Shaping a minibinder against a DUF7793 domain-containing protein

The target is a DUF7793 domain-containing protein from Crocinitomicaceae, possibly one domain of the full protein. The binder is a helical miniprotein of 84 residues.

Target sequence: MEHKFSAGTVERISNVLKITYDKSSPVTLADMKEITTIREQLFGNSNYASLIDLRGEVNLTKEARDYATNHSVIKKLRVAEVLLVNNFAEKLGVHTYVKFFRFKDNVTVMTDEDNALHWLGREFDKHKVKA

Starting binder: SKREKLERKKRKNKRFLMKTFRKASPSERKEILKSLRNLAASVKADAKDSSDDDDYDEIEAFIELVDDFDEEALEYLEEKERRN

Computed backbone of the complex, before any changes:
């Protein structure tokens, strides 16, 4: 079941929070806080895995990006993340960015949604066992 | 040291980028260059708006990596044009 918000949709798929954007103007911090509200409704304070669909043309403000990446509750609860991109060139570029700026996070970049969901499920199960 | 770690990171990523670039199709090569140029521009814009100086060395290293890759990739393409 998809949940609409100001900048797109949020959906829970098993233990994965899938976020899709449909906003042409930059996604703001306020938009990100709407996602947090929906996450709390769907997961409470439980761990989750994140699937961020970047295949549309998506721009986030610096504040929105910082919040999604670094907010203390998000960092505590998010066990893994996939950035879903259109093609190999985007994957290579975004992967390089991740290795520089997100190297401490359990984050990867993929072009195929089914592969992303499979990987996220495995990463979530690994975290559950290591607790 | 932090500077030594950043230089190693730049070298490893540049080697990977060039290996991948040489194997890519002509259209993929154009898209790779465009993607990295756009990312570097975005990272550079974020640095101008940031009050956090702790990230400056990583940002500078990333921008230098993209510039170094772009230069080497264009040299590679020029060399391939001369061979055709």
């Amino acid at each position: 079941m998809e949940h609409k918000f100001s900048a797109g949709t949020v959906e829970r798929i098993s233990n994965v929070l899938k976020i899709t954007y449909d906003k042409s103007s930059p996604v703001t911090l306020a938009d990100m806080k709407e996602i947090t509200t929906i996450r709390e409704q769907l997961f409470g304070n439980s761990n989750y895995a994140s699937l961020i669909d970047l295949r549309g043309e998506v721009n986030l403000t610096k504040e929105a990006r910082d919040y999604a990446t670094n907010h203390s509750v998000i960092k505590k609860l998010r066990v893994a993340e996939v950035l879903l991109v259109n093609n190999f060139a985007e994957k290579l570029g975004v992967h390089t960015y991740v290795k520089f700026f997100r190297f401490k996070d359990n984050v990867t970049v993929m072009t195929d949604e089914d592969n992303a969901l499979h990987w996220l499920g495995r990463e979530f199960d690994k975290h559950k066992v290591k607790a | 040291s932090k500077r030594e770690k950043l230089e190693r990171k730049k070298r490893k990523n540049k080697r990977f980028l060039m290996k991948t670039f040489r194997k890519a199709s002509p259209s993929e090569r154009k898209e790779i260059l465009k993607s990295l140029r756009n990312l570097a521009a975005s990272v550079k814009a974020d640095a101008k708006d940031s009050s956090d100086d702790d990230d400056y060395d990583e940002i500078e290293a990333f921008i230098e990596l993209v510039d170094d890759f772009d230069e080497e990739a264009l040299e590679y393409l020029e060399e391939k044009e001369r061979r055709n």

The target's site is mostly helical. A largely nonpolar stretch runs from F88 through A89, L92, G93, T96 and Y97 to F100 and F101, with F103 in the following loop and charged K62 and R65 nearby. All structures and binding outcomes here are computer predictions, not measurements. Each mutant is built on and compared with the current lead, initially the starting binder. Substitutions always refer to the binder.

Problem: Binder F16 in helix 1 touches target L92, E28 in helix 2 grazes target F88 and A89, and F62 in helix 3 lies against target T96, Y97, F100 and F101. What does F16Y+E28M+F62W do?

Solution: Predicted binding is essentially unchanged, so the lead stays. Y16 keeps its partner and M28 settles against target F88 and A89, while W62 loses target T96. Gains and losses may cancel.

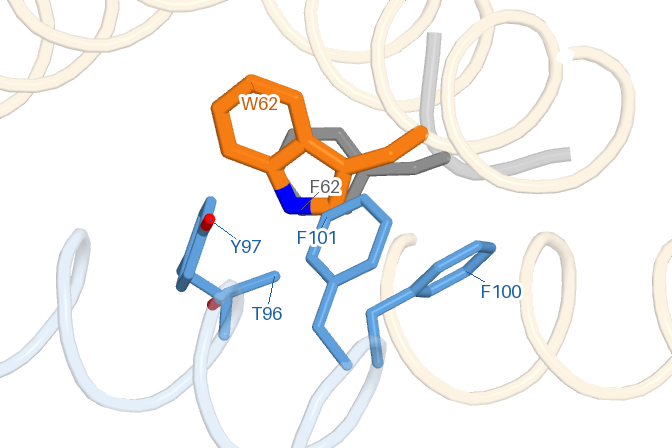
F62W beside target T96, Y97, F100 and F101, with the old side chain gray, the new one orange and target residues blue. Dashes in these pictures mark polar contacts in a single prediction; the description keeps to bonds found in a majority of the models.

Problem: In binder helix 3, E58 skims target F100 and F101, A61 meets target F100, and F62 spans the aromatic cluster. How does E58K+A61V+F62W fare?

Solution: It is predicted to be neutral and is dropped. K58 reaches target F101 and V61 holds target F100, but W62 again loses target T96. Extra bulk here brings no apparent advantage.

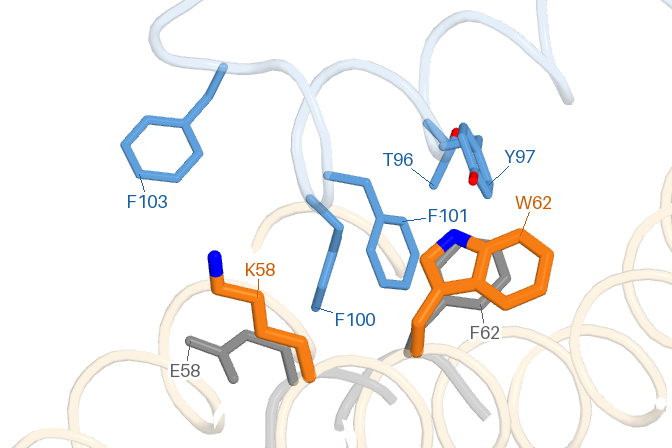
F62W and E58K with target T96, Y97, F100, F101 and F103.

Problem: Binder T20 in helix 1 rests on target F88 and L92, and E31 in helix 2 brushes target A89. What follows from T20V+E31F?

Solution: The mutant underperforms in silico by a wide margin and is discarded. V20 keeps both partners and F31 touches target N87 and A89, so the contacts do not explain the loss. Neither substitution can be blamed individually.

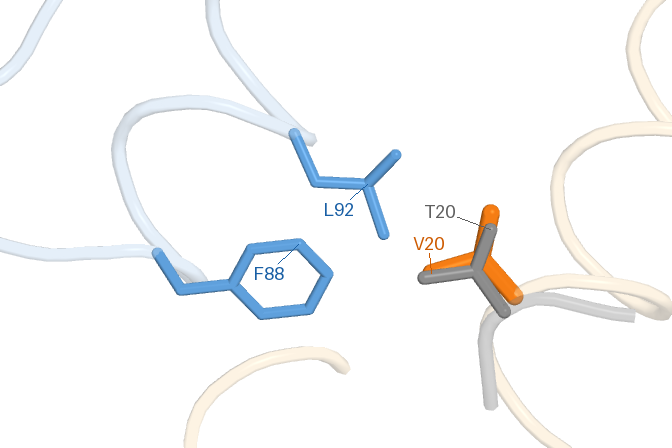
T20V with target F88 and L92.

Problem: Binder L36 in helix 2 sits over target G93, and A61 touches target F100. What is the effect of L36M+A61P?

Solution: The pair is computed to be neutral, leaving the lead in place. M36 trades target G93 for T96, and P61 only grazes target F100. Proline often strains helices, but no net cost shows.

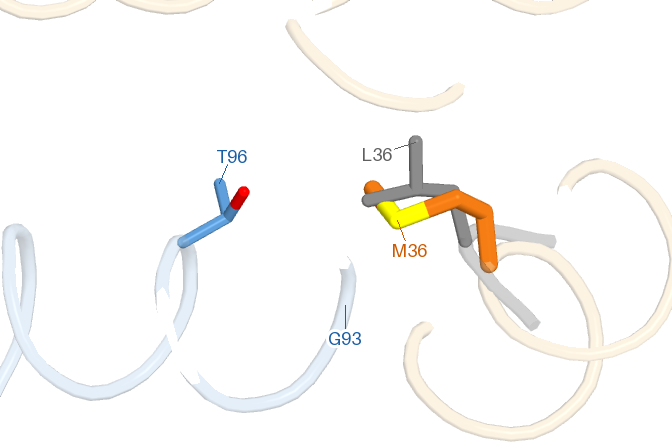
L36M with target G93 and T96.

Problem: Binder I59 in helix 3 leans on target F101. What happens with I59N?

Solution: Predicted binding is improved, and this mutant becomes the lead. N59 hardly reaches target F101, while binder E58 now lies against it. Helix 3 may sit differently, but the contacts offer no firm explanation.

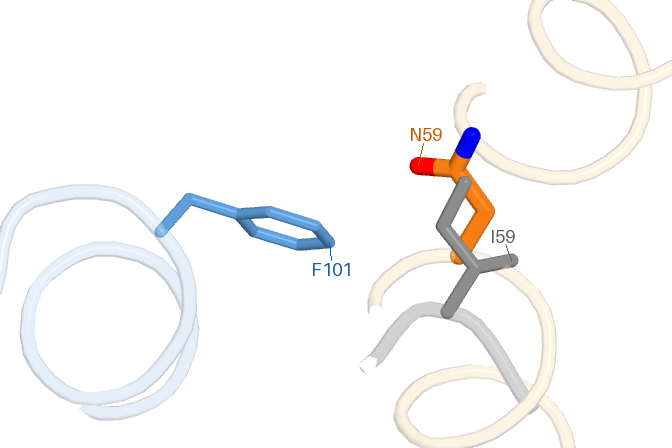
I59N with target F101.

Problem: Binder E28 makes only glancing contact with target F88 and A89. Does E28Q matter?

Solution: Removing the charge leaves predicted binding about the same, and the lead is kept. Q28 remains just as peripheral, which may be why.

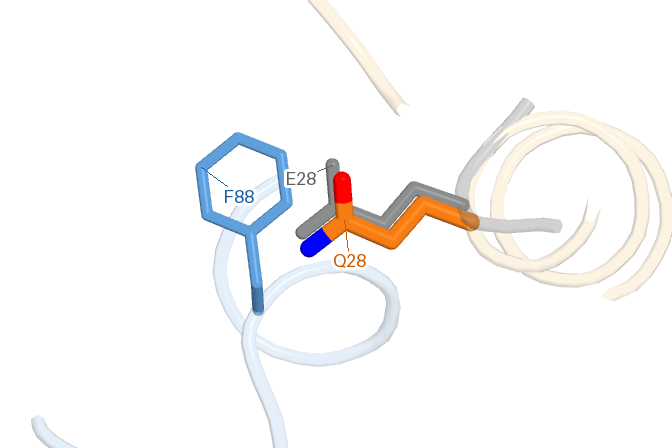
E28Q with target F88.

Problem: Binder K9 in helix 1 lies against target F100 and hydrogen-bonds to its backbone, while L36 covers target G93. How does K9E+L36M compare?

Solution: It performs on a par with the lead in silico and is not adopted. E9 still touches target F100 but loses the hydrogen bond, and M36 shifts to target T96. That bond seems dispensable, unless the methionine compensates.

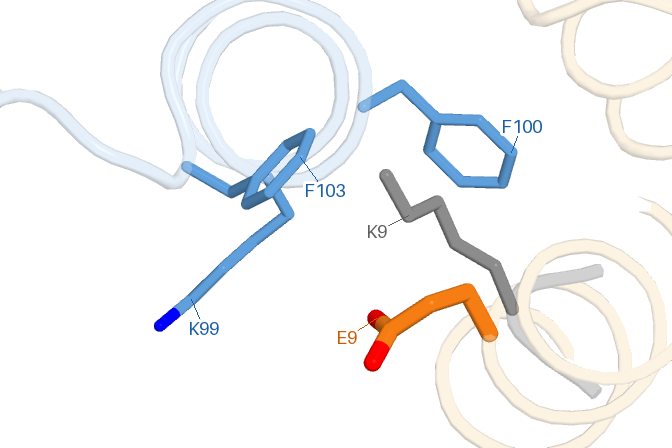
K9E with target K99, F100 and F103.

Problem: Binder K9 bonds to the target F100 backbone, E58 touches target F101, and N59 barely does. What comes of K9Y+E58H+N59W?

Solution: The lead stands, since the combination is predicted to be neutral. Y9 meets target F100 without the hydrogen bond, H58 moves to target F103, and W59 reaches target F101. Added rings do not automatically help beside an aromatic patch.

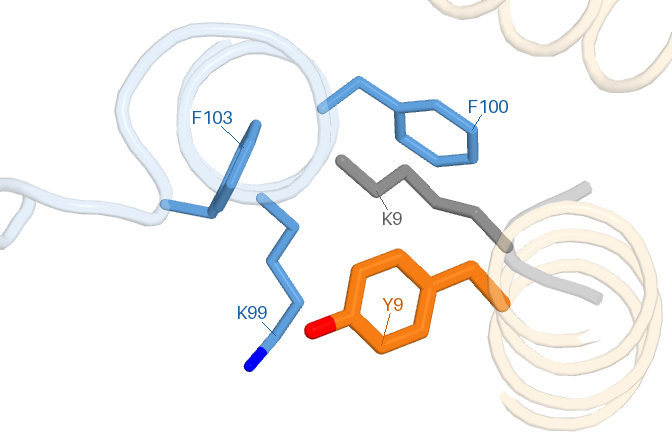
K9Y with target K99, F100 and F103.

Problem: Binder K9 contacts target F100, and E28 skirts target F88 and A89. What does K9R+E28Q do?

Solution: It outperforms the lead in silico, and both substitutions are carried forward. R9 keeps the backbone hydrogen bond and adds target F103, while Q28 rests on target F88. Since E28Q alone is computed to be neutral, arginine is the likelier contributor, perhaps because its long, flat-ended side chain can donate a hydrogen bond while lying against rings.

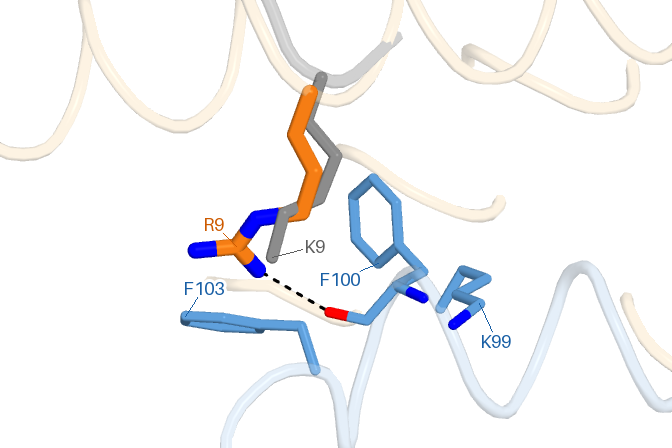
K9R with target K99, F100 and F103.

Problem: In binder helix 2, L36 now touches target G93 and T96, and S42 just reaches target R65. How does L36M+S42M fare?

Solution: The pair is computed to be favorable and joins the lead. M36 keeps the same partners, while M42 extends to target R65 and Y97. Earlier mutants containing L36M show no predicted gain, which suggests that the longer nonpolar side chain at 42 matters, although it is never tested alone.

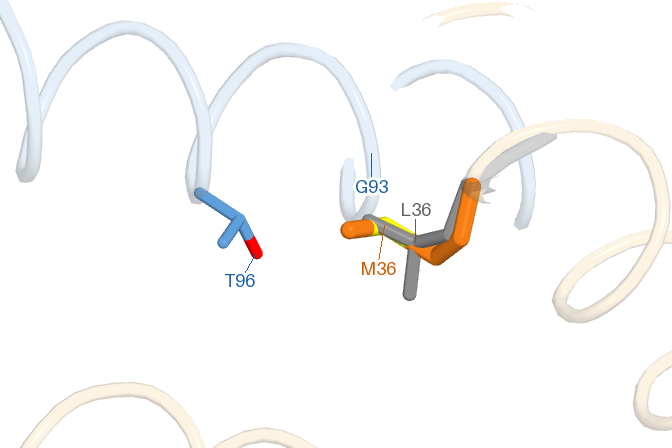
L36M with target G93 and T96.

Problem: Binder S35 in helix 2 grazes target A89, E90 and G93, while D49 in helix 2 and D55 in helix 3 have no lasting target contact. What follows from S35V+D49A+D55E?

Solution: The substitutions are predicted to be beneficial together, and all are retained. V35 nestles against target A89 and E90, and A49 touches target K62. E55 forms a salt bridge with that lysine, though it also approaches the like-charged target D66. Closer packing and charge pairing could both contribute.

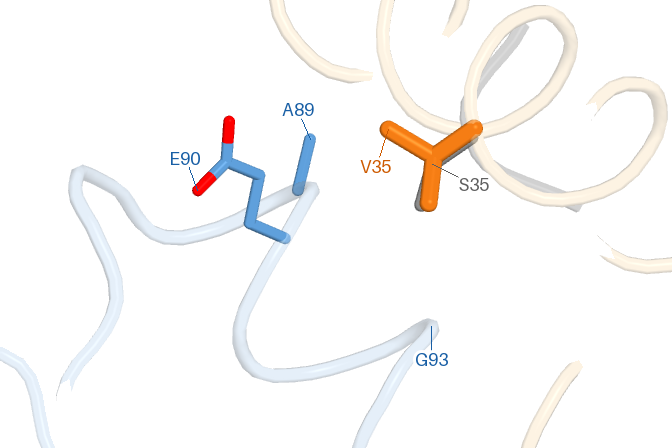
S35V with target A89, E90 and G93.

Problem: Binder I32 in helix 2 contacts target F88, A89 and L92, and A61 touches target F100. What is the effect of I32K+A61M?

Solution: Predicted binding is reduced, so the lead stays. M61 still meets target F100, but K32 keeps only target L92, which binder L17 loses. A charge probably suits this nonpolar patch poorly, though M61 may share the blame.

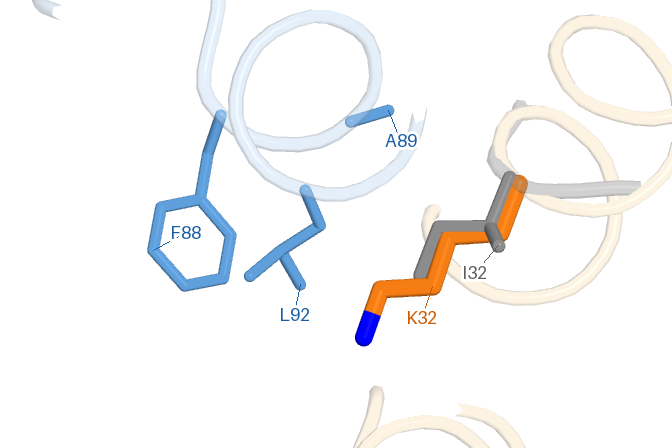
I32K with target F88, A89 and L92.

Problem: Binder K10 in helix 1 now barely meets target F100, and E58 skims target F100 and F101. Does K10A+E58K matter?

Solution: The computed outcome hardly moves, and neither substitution is kept. Both new residues remain at the fringe, which probably explains the tolerance.

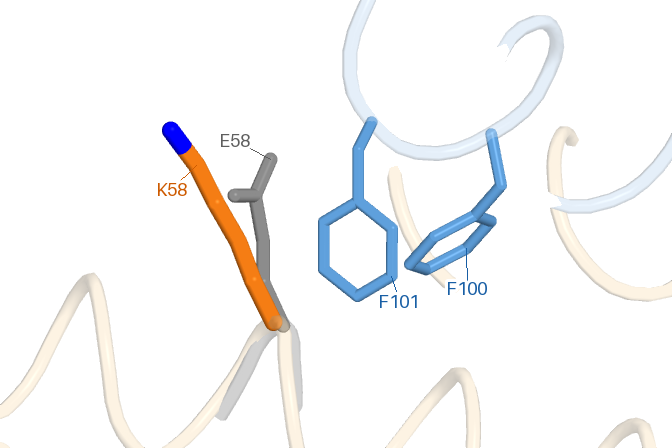
E58K with target F100 and F101.

Problem: Binder N13 in helix 1 touches target K99, and I32 covers target F88, A89 and L92. How does N13V+I32V compare?

Solution: Predicted binding is unchanged, as is the lead. V13 adds target T96 and F100, although binder F62 loses target T96. V32 keeps all its partners, suggesting that a smaller nonpolar residue can serve there.

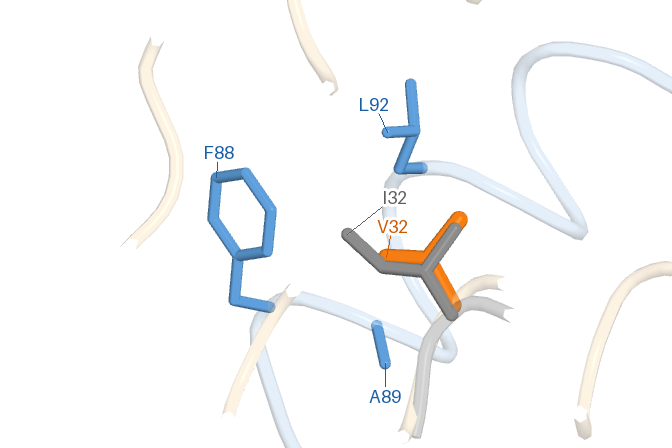
I32V with target F88, A89 and L92.

Problem: Binder L17 in helix 1 rests on target L92, and V35 on target A89 and E90. What happens with L17F+V35G?

Solution: The pair is predicted to be deleterious and is set aside. F17 still touches target L92, but G35 has no steady contact. Glycine removes packing and may loosen helix 2, while crowding by F17 cannot be excluded.

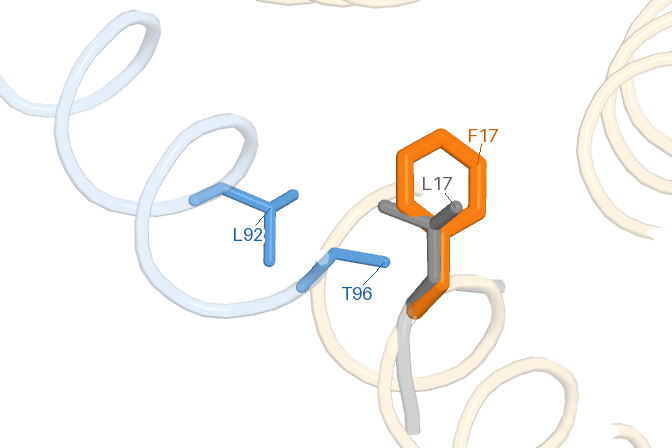
L17F with target L92 and T96.

Problem: Binder L39 in helix 2 lies on target G93 and Y97, A49 touches target K62, and F62 contacts target T96, Y97, F100 and F101. What does L39F+A49K+F62A do?

Solution: It is computed to be unfavorable, and the lead remains. A62 loses target T96 and Y97, F39 trades target G93 for F101, and K49 forms a salt bridge with target E63. Losing the central ring plausibly outweighs the new charge pair, though the effects cannot be separated.

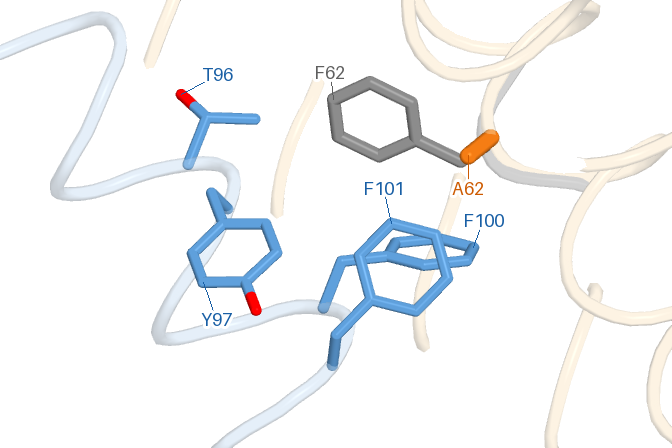
F62A with target T96, Y97, F100 and F101.

Problem: Binder A24, in a loop, brushes target F88, and F62 sits in the target's aromatic cluster. What comes of A24F+F62S?

Solution: Predicted binding is sharply reduced, and the mutant is dropped. It cannot be placed reliably on the target, so its contacts are unknown. A small polar residue at 62 may leave the cluster unsupported, but the bulky F24 could also interfere.

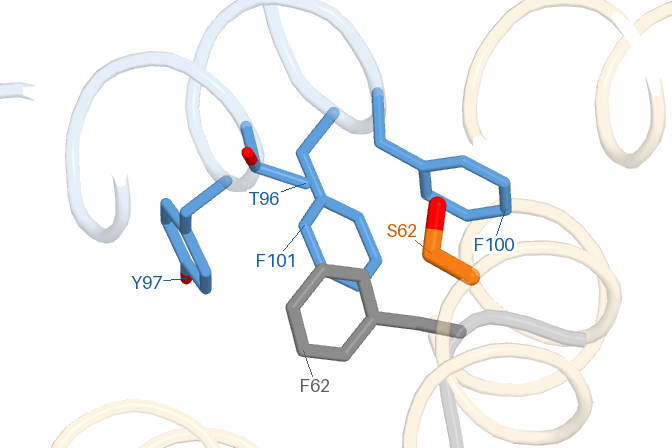
F62S overlaid on the current lead's pose, with target T96, Y97, F100 and F101.

The best design carries K9R+E28Q+S35V+L36M+S42M+D49A+D55E+I59N. It far outperforms the starting binder in silico, and its interface is predicted with confidence.

Final binder: SKREKLERRKRKNKRFLMKTFRKASPSQRKEILKVMRNLAAMVKADAKASSDDDEYDENEAFIELVDDFDEEALEYLEEKERRN

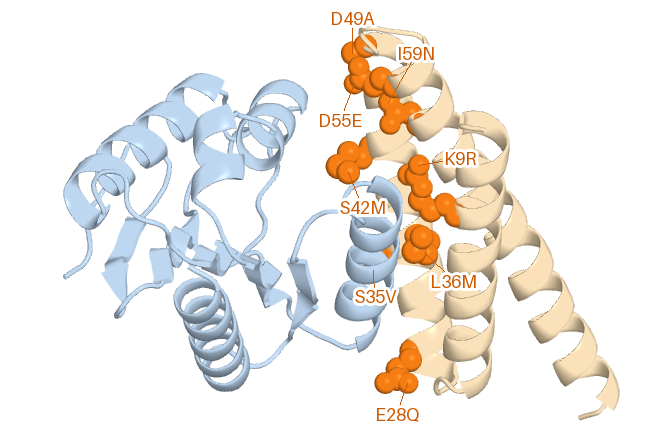
The final complex, with the target pale blue, the binder pale orange and side chains that differ from the start as orange spheres.

The predictions favor continuous nonpolar cover along the target's helical stretch. A large aromatic residue at binder position 62 suits target Y97, F100 and F101, supported by binder L39, V43, A61 and L65. Around target F88, A89 and L92, they favor isoleucine or valine at binder position 32, alongside binder F16, L17, T20 and V35, with M36 over target G93 and T96.

At the edges, the favored combinations place binder R9 by the target F100 backbone and F103, binder M42 against target R65 and Y97, and acidic binder D46 and E55 opposite target R65 and K62. Asparagine is preferred to isoleucine at binder position 59. The predictions argue against small residues at binder position 62, lysine at 32, glycine at 35 and the T20V+E31F pair, although each warning comes from substitutions made in combination.